# Fitting a nanobody to a basic sheet on a CopC domain

A binding site rich in lysine and arginine poses an awkward chemical problem. Its charges are comfortable in water, so a binder must compensate those it buries, while also covering the hydrophobic side chains between them and satisfying exposed backbone groups. The site here, formed mostly by strands of a CopC domain-containing protein from Hyphomicrobiales, presents this mixture to a nanobody. Every structure and binding outcome below is computed, and nothing has been measured.

Target sequence: MKIKTILLGGLTVLFSTFASLAHSPMKSTSPENEAMLDAEPEMLHLNFAKPARVLKVVMTHSTADASHETRVEIPTKDAVEEMHLTPEFMGEGTYKVEWRALGEDGHVIKGDFTFDVAG

Starting nanobody: QVQLQESGGGLVQPGGSLRLSCAASGFTLNDYDMYWVRQAPEKGLEWVSTIVDGTDTTYYADSVKGRFTVSRDNAKNTLYLQMNSLKPEDAAQYYCAKDDEEKKYSGFAYRGQGTQVTVSS

Predicted complex (target, then binder):
């Protein structure tokens, strides 16, 4: 007989959660999604529809031969309507920015955008 | 099979402390953002705390900031919530929740059965 504490005895039925309705949580970004830029942007701008706490931002820079992920530093843990991020950009290539935030209603919201930088 | 098992709840006086545990199986905790959420009677789920995957970066709801501390023990695959200076408004069923990487909007569906915290005044 296992001395299993209560910790291991619970194969649980996941409680039903409330159905959620999808809304667009991101009002805009700079660069805009799928933007084609002549030079590196000065910064990334996340403009939320409602205040959100940014939990994580990952920027992936890709070229024909390589890709690099950067976990972008988040300047505040507070809920904000806008966030300006200043990662080190890595020149020409395709950038994908994946973001994750906690919305005003307490749920996690996620999104992404891309842009290209030409030489 | 993904499983989460919360424990450590109980009855405590205002100003007291409790430490909640969340034992995970079927996945590696450190690979996912993990959350503590709570539900008071006749209320919806309230986000309490987050620990970001692969890091020690933590976030807290304003109502608990400075009193609660989330942590992770990767060797035991267990998440903890240290709750100090407990108040009557902290009384709730507490759940740990795993991030759902497949959905852009999460309702905290991957959670255990919860553990009850009662604060008597």
């Amino acid at each position: 007989m296992k001395i299993k504490t209560i910790l291991l005895g619970g194969l649980t039925v996941l409680f039903s959660t409330f159905a959620s309705l999808a809304h667009s949580p991101m009002k805009s970004t700079s660069p805009e999604n799928e933007a084609m830029l002549d030079a590196e942007p000065e910064m990334l701008h996340l403009n939320f529809a409602k205040p959100a706490r940014v939990l994580k931002v990952v920027m992936t820079h890709s070229t024909a031969d390589a890709s690099h992920e950067t976990r972008v530093e988040i300047p505040t843990k507070d809920a904000v309507e806008e966030m300006h991020l200043t990662p080190e950009f890595m020149g020409e290539g395709t950038y994908k920015v994946e973001w994750r935030a906690l919305g005003e209603d307490g749920h996690v919201i996620k999104g992404d955008f891309t842009f290209d930088v030409a030489g | 099979q993904v499983q989460l098992q919360e424990s450590g709840g109980g009855l405590v006086q205002p100003g007291g402390s409790l430490r909640l545990s969340c034992a995970a199986s079927g996945f590696t905790l450190n690979d996912y953002d993990m959350y503590w959420v709570r539900q008071a009677p006749e209320k919806g789920l309230e986000w309490v705390s987050t620990i970001v995957d692969g890091t020690d970066t933590t976030y807290y709801a304003d109502s608990v900031k400075g009193r609660f501390t989330v942590s992770r023990d990767n060797a035991k695959n267990t998440l903890y919530l240290q709750m100090n200076s407990l108040k009557p408004e902290d009384a709730a069923q507490y759940y740990c929740a795993k991030d759902d990487e497949e959905k852009k909007y999460s309702g905290f569906a991957y959670r255990g059965q919860g553990t009850q915290v009662t604060v008597s005044s």

Numbering runs sequentially along each chain, without an antibody scheme. At the start, the binder's CDR2 lies against target L55, K56, R71 and K77, while CDR3 follows the target from D105 to K110. A script chooses the edits, and each trial is compared with the working design, meaning the best so far.

## Trial 1: Y to W at position 105

Binder Y105, in CDR3, hydrogen bonds to target D105 and H107 and rests against H107 and I109. With tryptophan there, the design ranks about the same, and the edit is dropped. The indole keeps only the H107 contact, and binder F108 leaves target V108, which suggests that the tyrosine's hydrogen bonds add little net benefit.

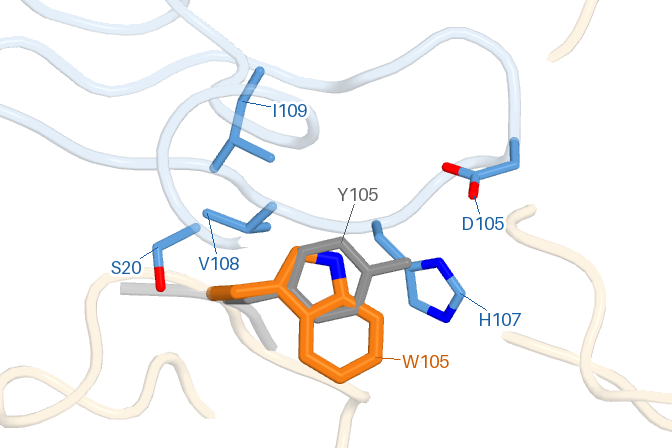
Y to W at position 105, with the old side chain gray, the new one orange, and target residues including D105, H107 and I109 blue. In every panel, a dashed line is a polar contact in that particular model; the text goes by what most predictions agree on, which may be fewer bonds.

## Trial 2: Y to F at position 59

In CDR2, binder Y59 lies against target L55 and K77 and hydrogen bonds to the backbone of V54. The phenylalanine version is predicted to bind better and becomes the working design. It loses the hydrogen bond but keeps both packing contacts. The ring is probably the useful part, since a hydroxyl must shed water to bond at an interface and may gain nothing overall.

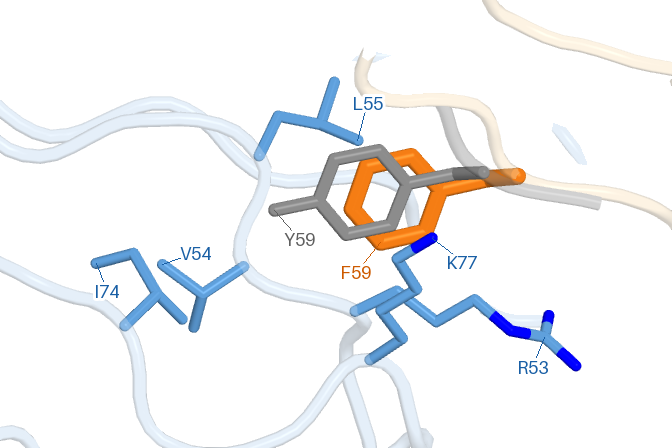
Y to F at position 59, beside target V54, L55 and K77.

## Trial 3: F to G at position 59 and K to R at position 104

Binder F59 covers target L55 and K77, while K104 in CDR3 lies along target K110, bonded backbone to backbone. Changing them to glycine and arginine ranks far lower, so neither edit stays. G59 has no lasting contact, and binder T58 loses its backbone bond to target K77. R104 preserves the backbone pairing and touches target G111. Losing the ring is the likelier cause, although the edits are not separated.

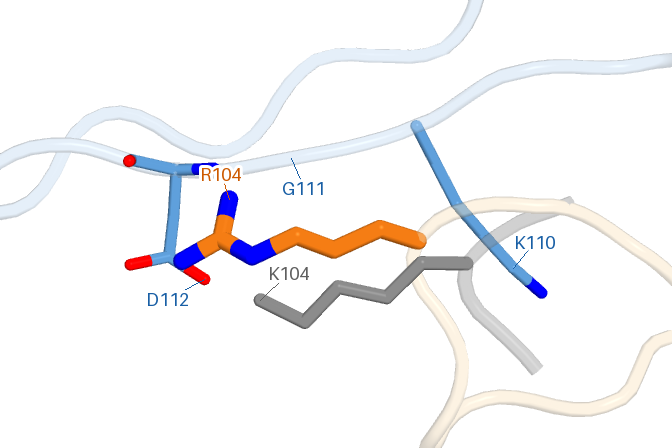
K to R at position 104, with target K110, G111 and D112.

## Trial 4: Y to R at position 105

In the working design's model, binder Y105 only grazes target V108. Arginine leaves the ranking essentially unchanged and is not adopted. It forms a salt bridge with target D105 and both touches and hydrogen bonds to H107. The cost of desolvating and ordering a flexible, charged side chain may cancel those gains.

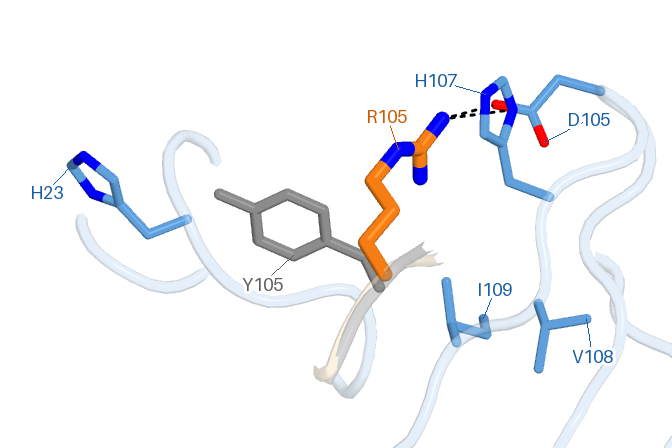
Y to R at position 105, near target D105, H107 and V108.

## Trial 5: K to W at position 104

Tryptophan replaces binder K104, which touches target K110 and pairs with its backbone. Predicted binding is about the same, so lysine stays. W104 retains both interactions and reaches target P25, while binder D33 gains a salt bridge to target K56. The backbone bond, which either residue can supply, may matter more than these additions.

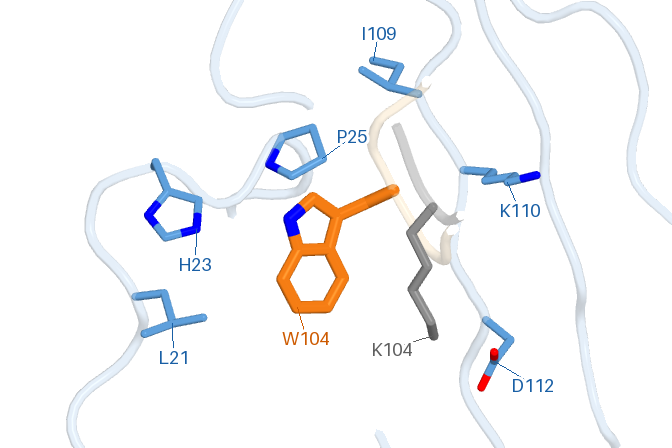
K to W at position 104, with target P25, K110 and D112.

## Trial 6: Y to L at position 105

Binder Y105, with its glancing contact to target V108, becomes leucine. The result ranks level with the working design and is set aside. L105 merely brushes target H107, V108 and I109, and binder D53 settles against target K56. One loose contact seems to have been exchanged for another.

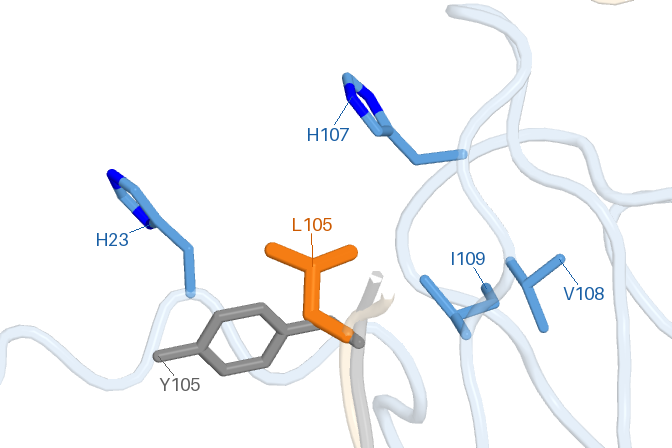
Y to L at position 105, alongside target H107, V108 and I109.

## Trial 7: T to D at position 58

Binder T58 in CDR2 makes a backbone hydrogen bond with target K77. Aspartate makes no real difference to the ranking, and threonine remains. D58 keeps that bond and adds a salt bridge to K77, while binder F108 loses contact with target H107. Complementary charge need not pay, perhaps because water already serves this loop lysine well.

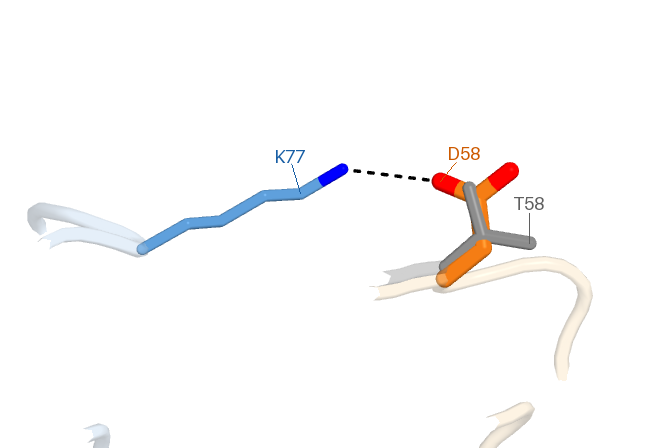
T to D at position 58, next to target K77.

## Trial 8: T to L at position 50 and K to Y at position 104

Binder T50 in CDR2 touches target L55, and binder K104 runs along target K110. With leucine and tyrosine in their places, the nanobody is predicted to bind worse, and both edits are discarded. L50 still meets L55, while Y104 keeps the backbone bond and leans on target G111 instead of K110. These contacts neither explain the decline nor show which edit causes it.

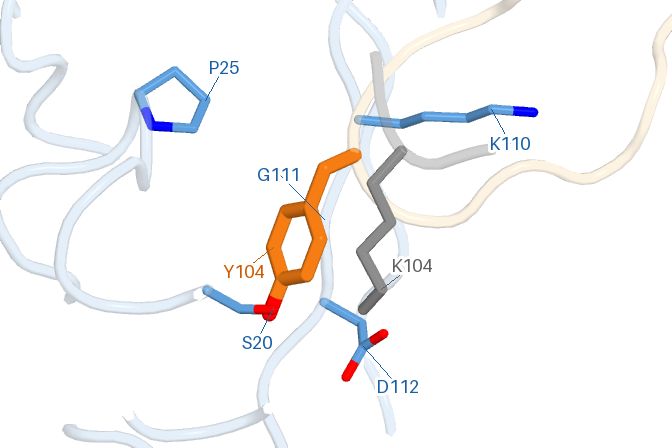
K to Y at position 104, with target P25, K110 and G111.

## Trial 9: F to Y at position 59 and K to Y at position 104

Tyrosine replaces both binder F59, which rests on target L55 and K77, and binder K104, the partner of target K110. The pair ranks lower and is not kept. Y59 regains its bond to the target V54 backbone, Y104 holds the backbone pairing and touches target P25, and binder T50 loses target L55. Tyrosine at 104 now appears in two unfavorable pairs, which casts suspicion on it without isolating it.

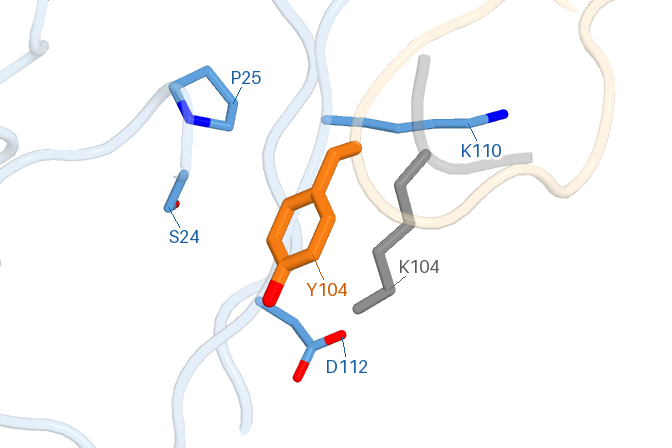
K to Y at position 104, near target S24, P25 and K110.

## Trial 10: G to K at position 107

Binder G107 in CDR3 scarcely reaches target H107. A lysine here ranks higher and joins the working design. The new side chain lies against H107, while binder T55 gains contact with target R71 and binder F59 with target V54. Lysine's long hydrocarbon stem plausibly supplies packing that glycine cannot, and replacing glycine may also steady the loop.

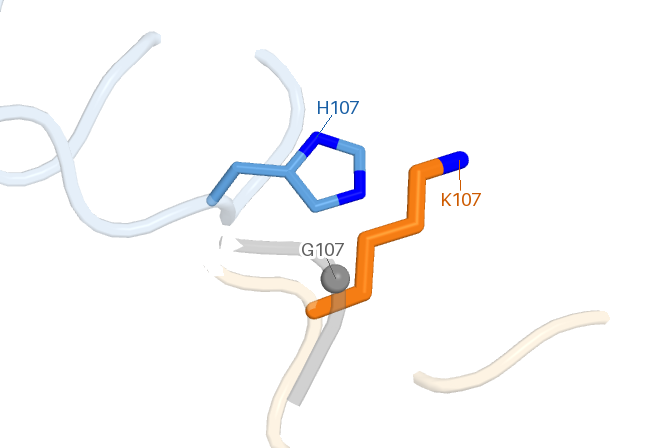
G to K at position 107, beside target H107.

## Trial 11: D to E at position 33

In CDR1, binder D33 sits against target R100 and forms a salt bridge with it. Lengthening it to glutamate leaves predicted binding about where it was, so aspartate stays. E33 bridges to both target K56 and R100, and binder K103 gains a backbone bond to target K110. The extra reach may be offset by extra flexibility.

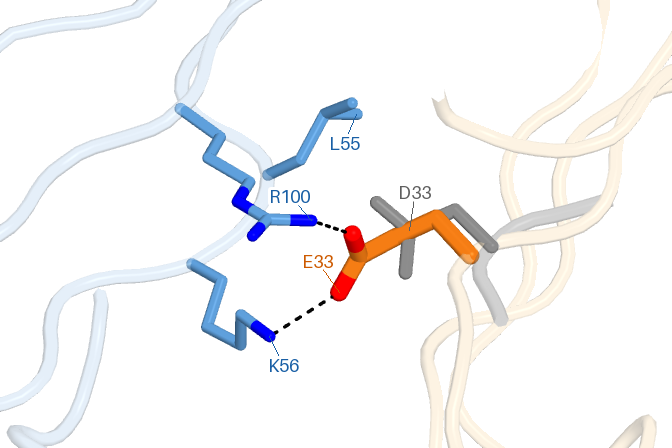
D to E at position 33, with target L55, K56 and R100.

## Trial 12: D to Q at position 100

Binder D100 in CDR3 meets target K110 through a backbone hydrogen bond. The glutamine variant ranks much the same and is passed over. The bond survives, suggesting that it does not depend on a negative charge at this position.

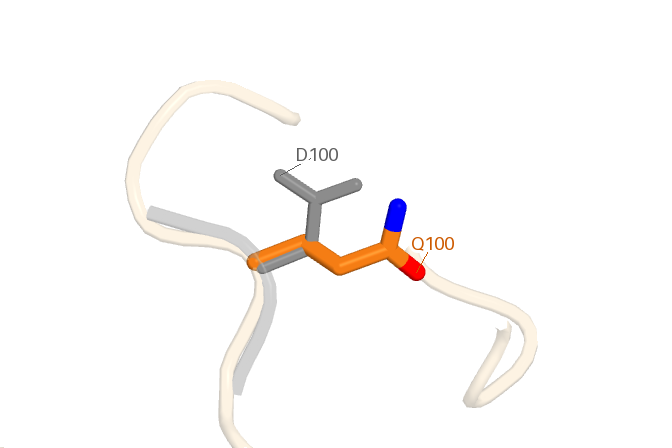
D to Q at position 100, with no target residue near enough to be drawn.

## Trial 13: Y to R at position 105 and A to P at position 109

Binder Y105 now hydrogen bonds to target D105 and H107 and touches H107 and I109, whereas binder A109, also in CDR3, has no consistent contact. With arginine and proline, the design is predicted to bind better, and both edits are carried forward.

R105 forms a salt bridge with target D105 and keeps the H107 and I109 interactions, while P109 stays off the target. Binder K107 gains a bond to the target D105 backbone and contact with target G106, which binder F108 gives up. Proline might stiffen the loop in a useful shape. However, it is not tested alone, and arginine's neutral result in trial 4 predates K107, so the credit belongs to the pair.

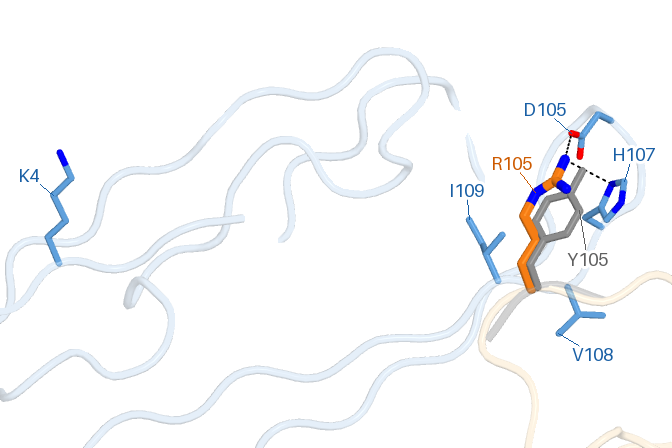
Y to R at position 105, among target D105, H107, V108 and I109.

## Trial 14: F to T at position 108

Threonine replaces binder F108, a CDR3 residue resting on target V108. The design ranks far lower, and phenylalanine is retained. T108 makes no stable contact, and binder R105 and K107 both lose their bonds to target D105. Added contacts from binder W47 to target G106 and binder F59 to target R53 do not compensate. The ring probably supports the surrounding loop as well as covering V108.

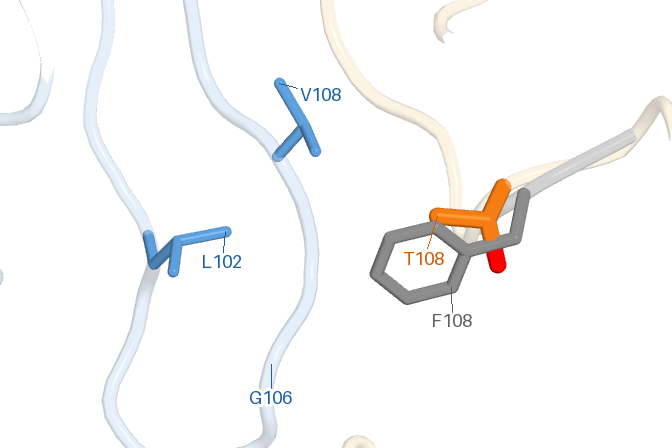
F to T at position 108, with target L102, G106 and V108.

## Trial 15: D to F at position 33 and K to E at position 103

Binder D33 forms a salt bridge with target R100, while K103 in CDR3 only skims target K110. Substituting phenylalanine and glutamate gives worse predicted binding, so both are dropped. F33 touches target L55, K56 and R100, and E103 remains marginal. Binder T55 loses target R71 as binder F59 gains target R53. The missing salt bridge is a plausible cause, though the charge reversal at 103 could contribute.

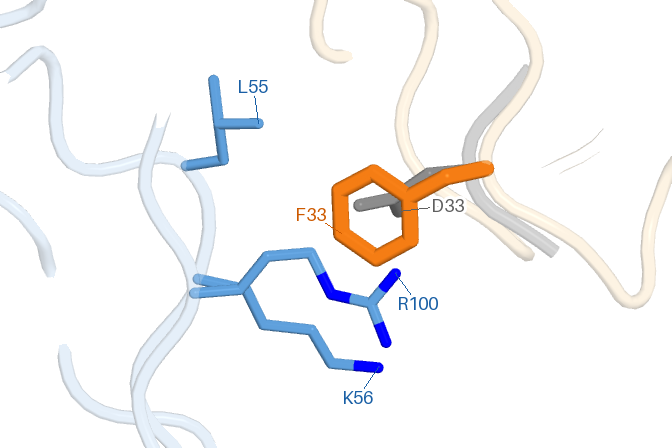
D to F at position 33, near target L55, K56 and R100.

## Trial 16: D to W at position 100

Binder D100, with its backbone bond to target K110, becomes tryptophan. This variant is predicted to bind far worse and is rejected. W100 instead touches target H107 and pairs with the V108 backbone, while binder K104 loses its backbone pairing with target K110. Contacts also shift in CDR2 and the framework. Since glutamine is tolerated, the likely problem is bulk pushing CDR3 out of alignment.

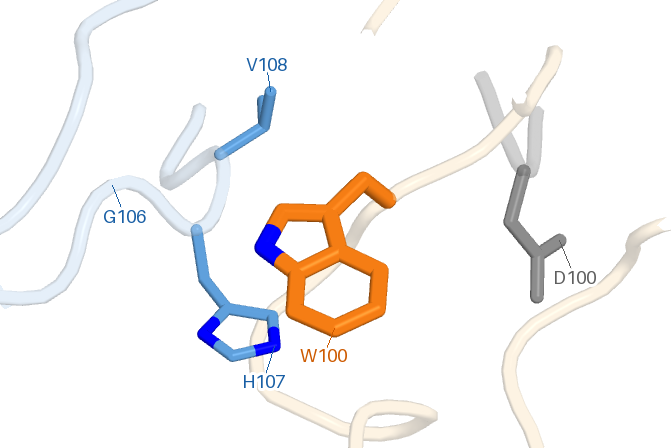
D to W at position 100, with the old binder overlaid on the new pose beside target G106, H107 and V108.

## Trial 17: F to Y at position 59

Binder F59, still against target L55 and K77, reverts to tyrosine. The ranking hardly moves, and F59 stays. Y59 keeps both contacts, adds target R53 and restores the bond to the V54 backbone. Phenylalanine's earlier advantage therefore seems to depend on the rest of the design, although the hydroxyl again brings no evident benefit.

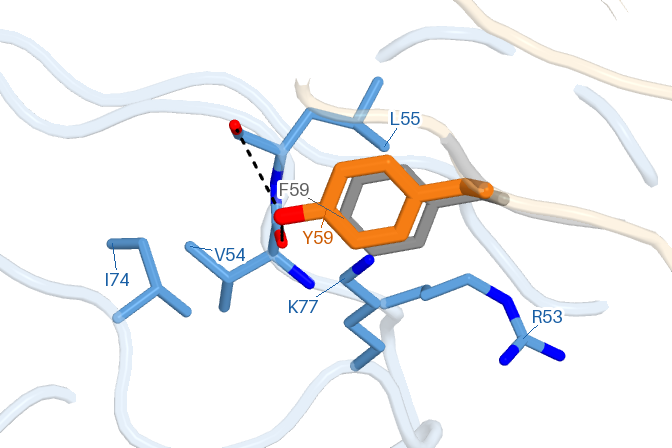
F to Y at position 59, with target R53, V54, L55 and K77.

## Trial 18: D to S at position 99

Binder D99 in CDR3 forms a salt bridge with target K110. Serine ranks lower, leaving the working design unchanged. S99 has no persistent contact, and a backbone bond to K110 passes from binder D100 to E101. Short and neutral, serine presumably cannot replace the carboxylate as a partner for this lysine.

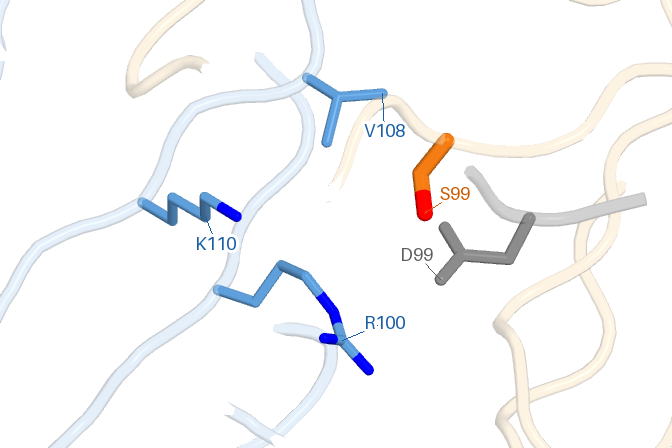
D to S at position 99, near target R100, V108 and K110.

## The final design

The best design overall comes from trial 13 and ranks far higher than the start, with a confidently predicted interface. It carries Y to F at position 59, Y to R at position 105, G to K at position 107 and A to P at position 109.

Final sequence: QVQLQESGGGLVQPGGSLRLSCAASGFTLNDYDMYWVRQAPEKGLEWVSTIVDGTDTTFYADSVKGRFTVSRDNAKNTLYLQMNSLKPEDAAQYYCAKDDEEKKRSKFPYRGQGTQVTVSS

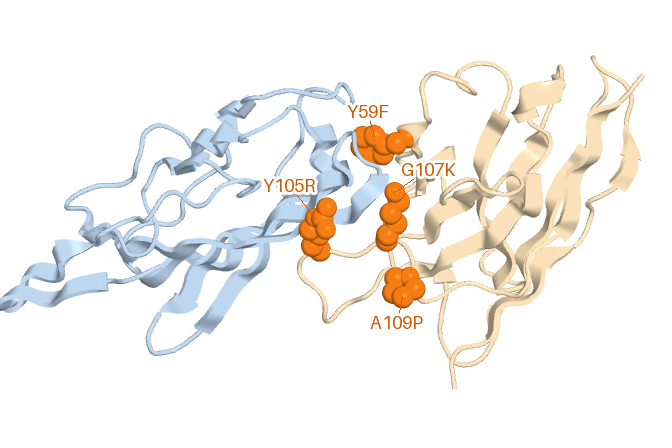
The whole final complex, with the target pale blue, the binder pale orange and side chains that differ from the start as orange spheres.

## What this target wants from a binder

The predictions favor aromatic rings at binder position 59, over target L55 and K77, and at position 108, over target V108. Phenylalanine suits both. Small replacements accompany large losses, though only the one at 108 is tested alone.

They also favor well-placed acids. The clearest case is binder D99 opposite target K110, and either aspartate or glutamate at 33 serves target R100. Binder D53 pairs with target K56 and R71, and binder D62 with target R53, but neither is varied. Around target D105 and H107, the models prefer long, basic side chains: lysine at 107, and arginine at 105 when accompanied by proline at 109.

In the final model, binder K104 and S106 pair with the backbones of target K110 and V108. The predictions favor preserving that alignment, avoiding tryptophan's bulk at 100 and treating tyrosine at 104 cautiously. They give little reason to add salt bridges for their own sake, since new ones from positions 33, 58 and 105 each leave the ranking unchanged when introduced alone.